The target was a polyketide cyclase from Actinomycetota, or possibly one domain of it.

Target sequence: MRSNHIAMSLVINVPIEKVWAALADWESQGEWMLQTTVEVTSEIREGVGTSIAAFTGIGKFGIIDHMSVTSWNPPHVCDVIHTGKIIRGTGRFKLTSLSAQSTRFDWSEEILAPRAIFLLIAPGLYAGVRISLSALRRQLHQRK

Starting minibinder sequence: QEDDDDDDDEEDIIIALILLPLIQDVGIFKRVENNLAGDDDDDDDDDEDERRIAKISKRFFRKHLRLFIKLLKRKRRRRR

In silico complex, binder last:
Amino acid sequence: MRSNHIAMSLVINVPIEKVWAALADWESQGEWMLQTTVEVTSEIREGVGTSIAAFTGIGKFGIIDHMSVTSWNPPHVCDVIHTGKIIRGTGRFKLTSLSAQSTRFDWSEEILAPRAIFLLIAPGLYAGVRISLSALRRQLHQRK
Amino acid sequence: QEDDDDDDDEEDIIIALILLPLIQDVGIFKRVENNLAGDDDDDDDDDEDERRIAKISKRFFRKHLRLFIKLLKRKRRRRR
């Protein structure tokens, strides 16, 4: 098991505060994430110490991703640690205001996996994240 | 005083990691097949990108599926 890096960026033409609000609404992320439902499992629902479970599957068959928020700097940065058995590592989303109506979104993960396995699955992970982030962008462009 | 066999746990983790893009691919295929006329013209670039991604995902889906099945068969044989 080694740490493997994957990252992606896109521009969303809405103000940074609206992008942040959509990302911080953890349980609504299932609206745009592929095959995923998200549950906040802690009593607090935002900020450091928030616990999140994301289930990616078909019906009841799938994979659960357990996370805890380790850094919380609205409206710019959120860091998580993946605490489950299957998915382990760290994640970050970072927002940068490009203008009053435009935001750069940077997504990144460090994932523990054998390097050969990660290289095999990385194109699929890129594709899934790209489709999910495009759906988020579309959702945000429609509801300013 | 022996610990549980960590090799089985690591193999299960690897199998699950390979499963993840397979599940995501199913979602991509569904989204492209449900390519509904309903979004504005502003979303045309995203629709084209999604269609391109789906073609690429279709090519790699068989590779990931074959490896997943191979590892499941290997695990089943080891337990006999």

Every structure and binding outcome described here was computed, and none was measured in an experiment.

The predicted outcome of P21S with I28V was no real change in binding. In the binder's first helix, S21 kept proline's contact with target I121 but lost G124, while V28 stayed against target A127 and I131 but no longer reached L34. Binder Q24 left target G128, and binder I23 gained a backbone hydrogen bond to target Q35, which may have offset the lost packing. The starting design remained the reference, the best so far and the basis for further mutations.

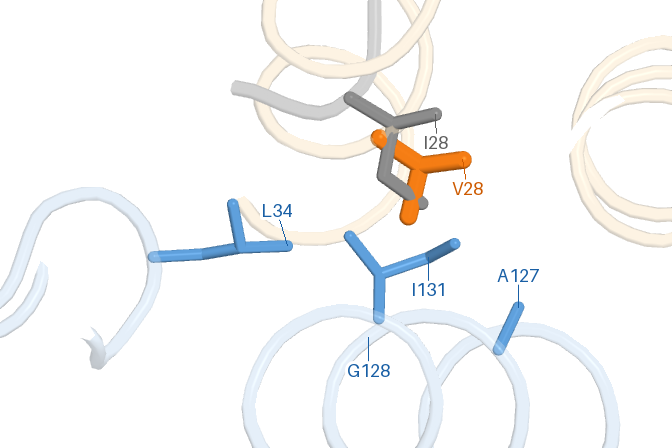
I28V beside target L34, A127, G128 and I131, with the old side chain in gray, the new one in orange and target residues in blue. Here and below, any dashes link polar atoms that lie close in one sampled model; the text follows the consensus of the predictions, so the two can differ.

With L19F in place, the binder matched the reference in predicted binding. Leucine had rested against target F61 and I63, whereas phenylalanine only grazed them and G62. Binder I18 gained contact with target L120 and binder I23 with target I58, while binder E10 left target M1. The ring seemed to redistribute packing without improving it, and was not kept.

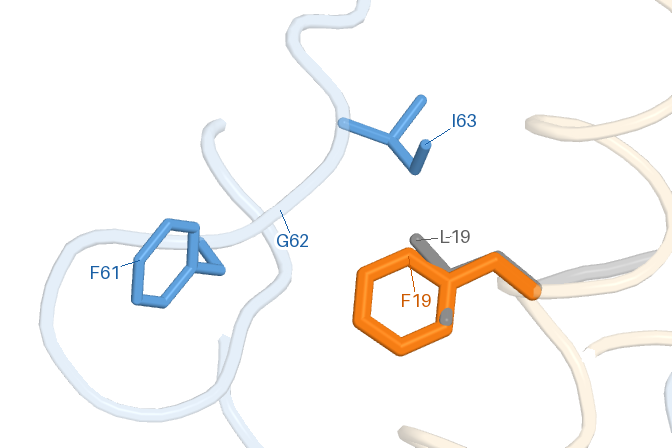
L19F beside target F61, G62 and I63.

L17Y was predicted to render the binder less potent at binding than the reference. The leucine had made only glancing contact with target I86, L112, A113 and I121, and the mutant could not be placed reliably on the target. A larger ring ending in a polar hydroxyl may have suited this hydrophobic patch poorly. L17 was retained.

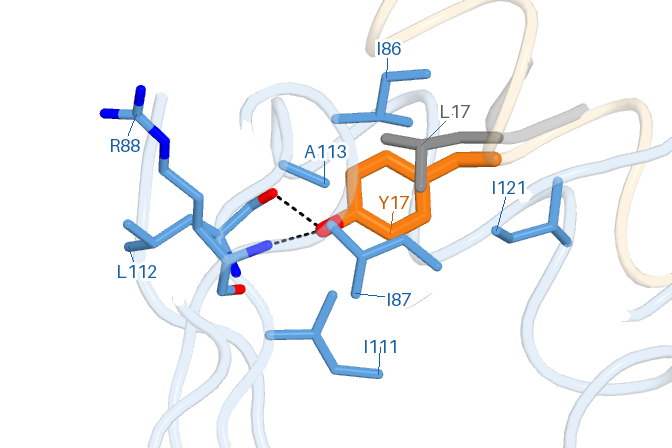
L17Y among target I86, I87, L112, A113 and I121.

With E50V applied, modelled binding was maintained. This position in the binder's second helix lost its salt bridge to target R138 but still lay against I131. Elsewhere, binder L17 met target I117 and binder L67 left target L120. The salt bridge appeared dispensable, perhaps because binder D47 also paired with that arginine. The reference was unchanged.

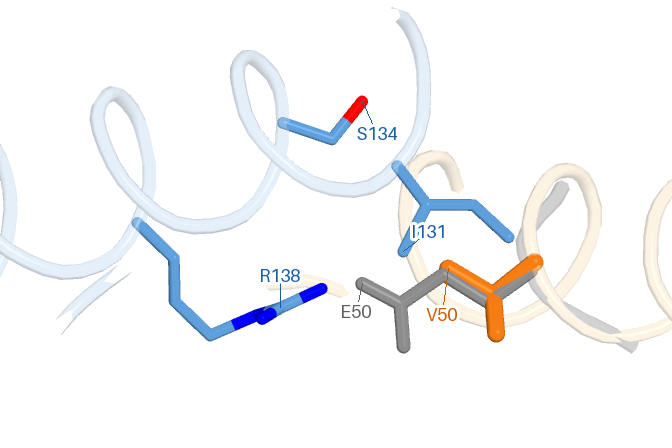
E50V beside target I131, S134 and R138.

The design combining I14M, K30N and D43N was a worse predicted binder than the reference, and was dropped. Methionine covered target P114 and I117 as isoleucine had. Binder position 30 lost a faint contact with target Q35, and loop position 43 had no lasting contact before or after. Binder E10 also left target M1. These small differences did not clearly explain the loss or single out a mutation.

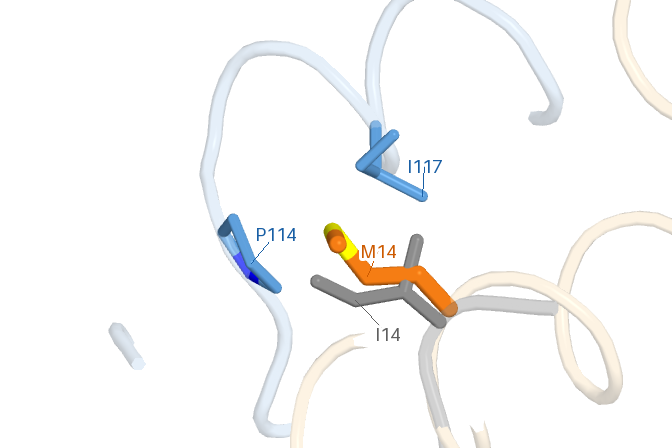
I14M beside target P114 and I117.

The computed outcome of I53L was essentially unchanged binding. Leucine kept the contacts with target A127, R130 and I131 and added Y126, while binder L17 reached target A113. However, binder D47 lost its salt bridge to target R138, and binder E50 came off target I131. The gains and losses plausibly cancelled, and I53 stayed.

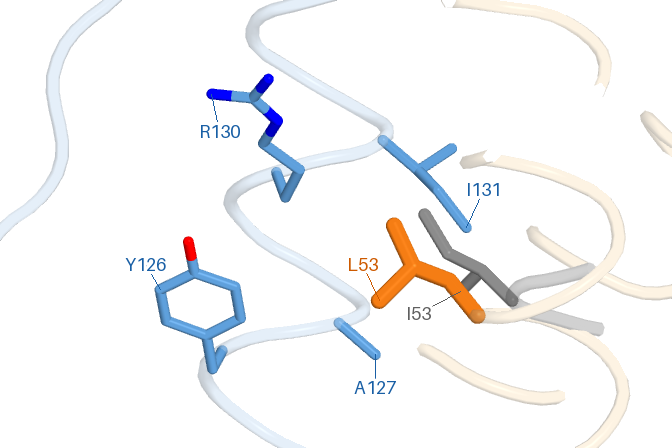
I53L beside target Y126, A127, R130 and I131.

With P21F, I23V and S57D in place, the binder fell far short of the reference in predicted binding, and no dependable complex emerged. Binder P21 had sat against target I121 and G124, I23 against target Q35, T56 and G57, and S57 just within reach of target A127. Crowding by phenylalanine, reduced packing by valine or a charge beside a nonpolar surface could each have contributed. All three mutations were discarded.

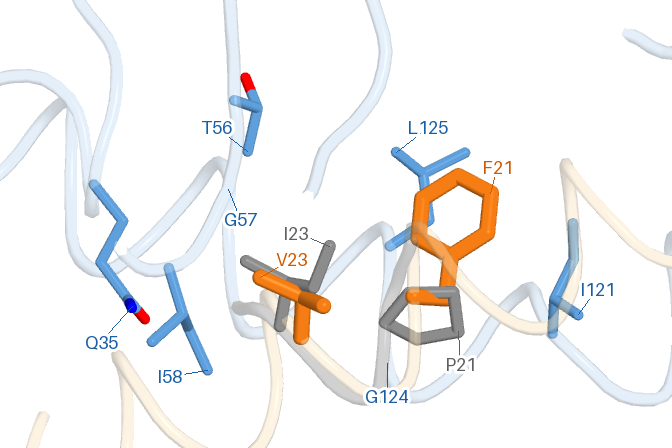
I23V and P21F with target Q35, T56, G57, I58, I121, G124 and L125.

N34K was predicted to leave the binder about as potent at binding as the reference. Neither asparagine nor lysine made a persistent contact with the target, so the added positive charge apparently had no partner. The mutation was not carried forward.

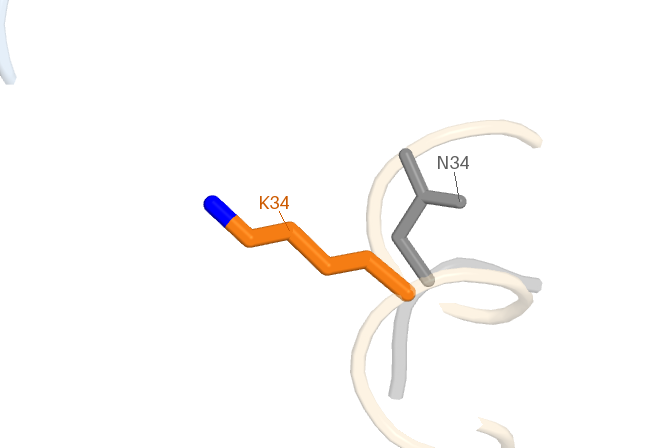
N34K on the binder, with no target residue near enough to be drawn.

With I28F applied, predicted binding was reduced. Isoleucine had fitted against target L34, A127 and I131, but the phenylalanine design had no trustworthy bound arrangement. Since valine had been tolerated here alongside P21S, the likely problem was the size and shape of the ring in a site suited to smaller aliphatic groups. The reference stood.

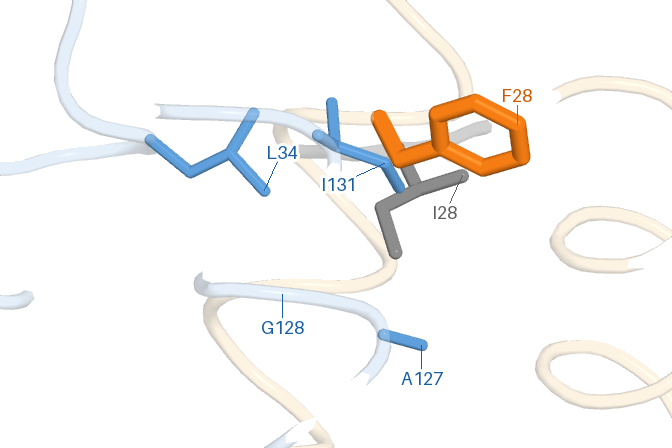
I28F beside target L34, A127, G128 and I131.

The H64N design was a better predicted binder than the reference, and replaced it. Histidine had leaned on target L120 and hydrogen-bonded to its backbone, whereas asparagine kept only the packing in this model. Binder E10 also lost target M1, and binder D47 its salt bridge to target R138. A smaller polar side chain may have sat more comfortably here, but the contacts did not account for the gain.

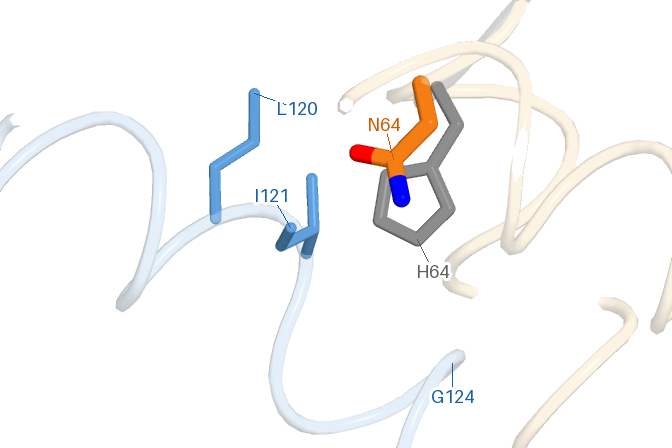
H64N beside target L120, I121 and G124.

The predicted outcome of I28V, N35R and D49E together was a gain in binding. Valine preserved the contacts with target L34, A127 and I131. Binder R35 lay against target R138 despite their like charges, where asparagine had made no stable contact, and E49 only brushed target R130, with which aspartate had formed a salt bridge. Binder L17 gained packing with target I86, and binder R31 with target I131. Added packing may have outweighed the poorer electrostatics, though no single mutation could be credited. All three entered the reference.

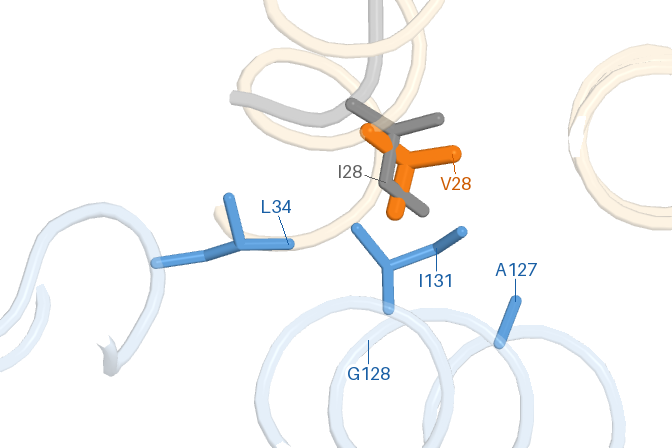
I28V beside target L34, A127, G128 and I131.

With E49R and E50F in place, the binder underperformed the reference by a wide margin in the prediction, and its position on the target became uncertain. Binder E49 had been near target R130, while E50 had touched target I131 and paired with R138. Losing that salt bridge had been tolerated in E50V, so likelier causes were the bulky ring, an arginine facing a basic surface, or the combined loss of acidity. Neither mutation was kept.

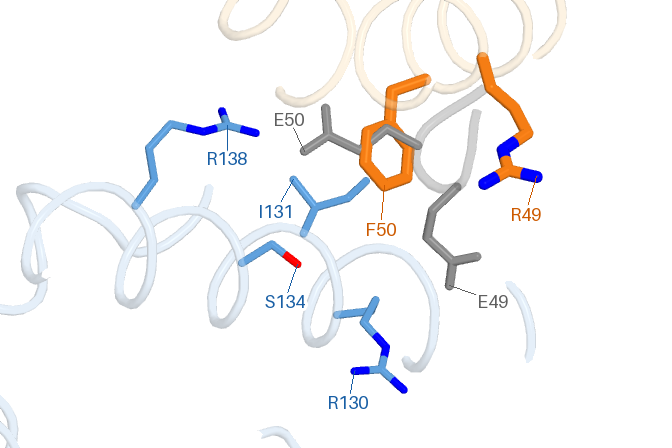
E49R and E50F beside target R130, I131, S134 and R138.

G27H with L67I was predicted to render the binder less potent at binding than the reference. Histidine pressed against target L34 and Q35, which glycine had scarcely reached, and hydrogen-bonded to Q35. Binder I67 kept the contact with target L120, joined by binder I18. However, binder I23 lost its packing with target Q35 and T56, and binder V26 with target I58. The histidine may have displaced its neighbours, although it was not tested alone. The design was set aside.

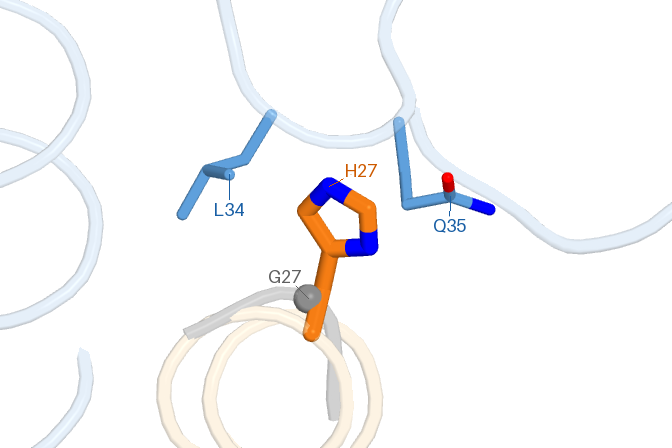
G27H beside target L34 and Q35.

With A16G applied, modelled binding was enhanced. Alanine had rested on target I86, whereas glycine only skimmed I63 and I86. Binder L20 now reached target I87 and binder D25 target G124, though binder I53 left target I131. Glycine usually costs helix stability, but removing the methyl group may have let this helix settle closer to the target. This design became the reference.

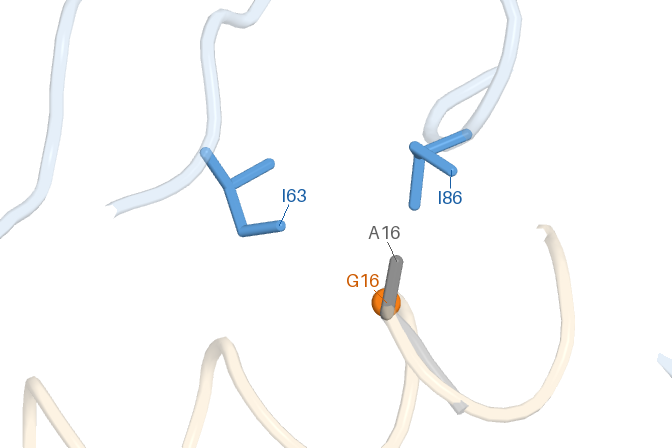
A16G beside target I63 and I86.

The design carrying D9E, L19I and V26E was a worse predicted binder than the reference. Binder position 9 lost a salt bridge to target K85, while I19 preserved the contacts with target F61 and I63. Binder position 26 traded hydrophobic contact with target I58 for a hydrogen bond to Q35. Binder L20 also lost target I87. A backbone hydrogen bond from binder I23 to target Q35 and packing of binder L67 against target L120 apparently failed to compensate, and the mutations were dropped.

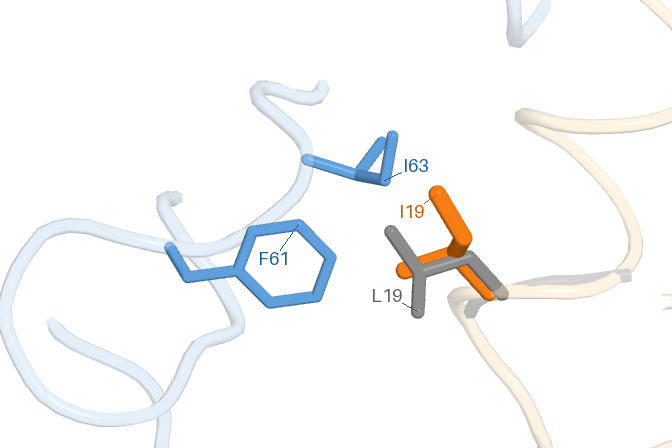
L19I beside target F61 and I63.

The computed outcome of E10F was no appreciable change in binding. Glutamate had hardly touched target M1, whereas phenylalanine lay against M1 and P114, and binder I53 regained target I131. The extra contact brought no evident benefit, possibly because a chain terminus tends to offer a mobile surface. E10 was retained.

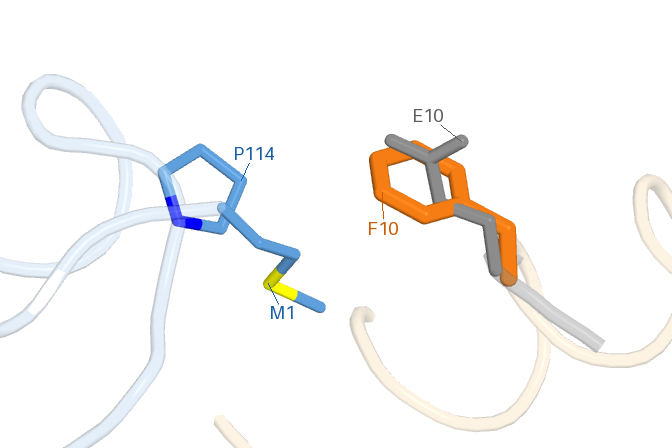
E10F beside target M1 and P114.

With P21S and D25F in place, the binder outperformed the reference in predicted binding, and both were kept. Serine held target I121 but gave up G124, while phenylalanine covered target P123 as well as the G124 that aspartate had touched. Binder E10, L17 and I18 gained target M1, I121 and L120, respectively, while binder L17, I23 and V28 lost packing with target A113, Q35 and L34. An aromatic ring plausibly suited the proline and glycine surface better than a carboxylate. P21S had been neutral alongside I28V, but D25F was never tested alone, so the gain belonged to the pair.

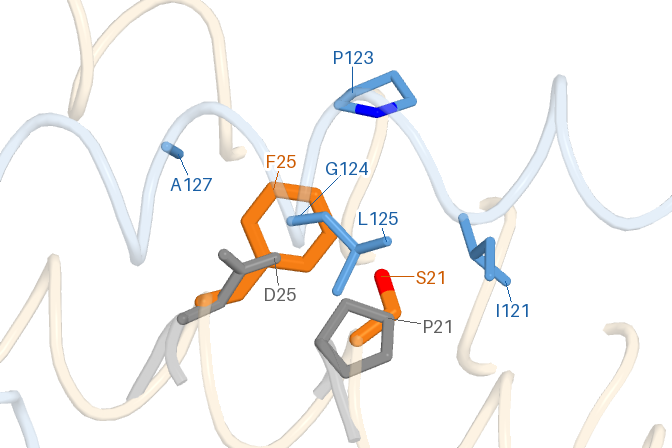
D25F and P21S beside target I121, P123, G124, L125 and A127.

That design was the best overall, with predicted binding far better than at the start. It carried A16G, P21S, D25F, I28V, N35R, D49E and H64N.

Final sequence: QEDDDDDDDEEDIIIGLILLSLIQFVGVFKRVENRLAGDDDDDDDDDEEERRIAKISKRFFRKNLRLFIKLLKRKRRRRR

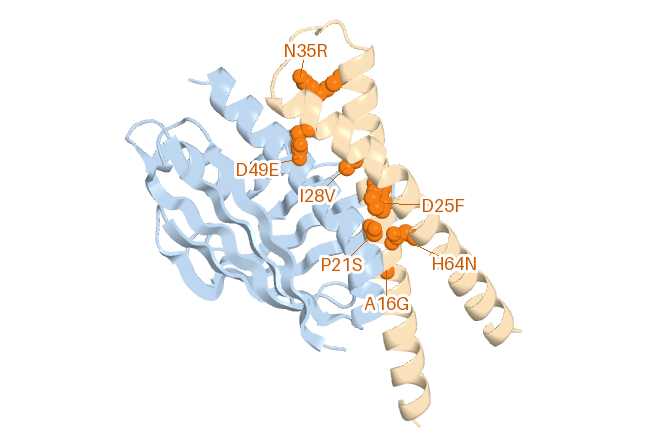
The whole final complex, with the target in pale blue, the binder in pale orange and side chains that differ from the start as orange spheres.

Overall, the predictions favored a largely hydrophobic first helix. Binder I14, L17 and I18 covered the target patch formed by I86, P114, I117, L120 and I121, while binder L19, L20, I23 and V26 covered target T56 to I58, I63 and I87. The best designs had glycine at binder position 16, a small residue at 21 paired with an aromatic at 25, and a compact aliphatic residue at 28, which shared target I131 with binder R31.

In the binder's loop and second helix, the favored design set acidic D44, D46, D47 and E50 against target R130, R137 and R138, although individual salt bridges could be spared. Isoleucine or leucine served at binder position 53. Asparagine was preferred to histidine at 64, where in the final model it both touched target L120 and hydrogen-bonded to its backbone.

The predictions argued against large aromatics at binder positions 17 and 28. Less certainly, because these mutations came in combinations, they disfavored bulk at 21, 27 and 50, acidic residues at 26 and 57, and positive charge at 49. They favored side chains sized to keep the whole hydrophobic face seated over those that added a local contact at their neighbours' expense.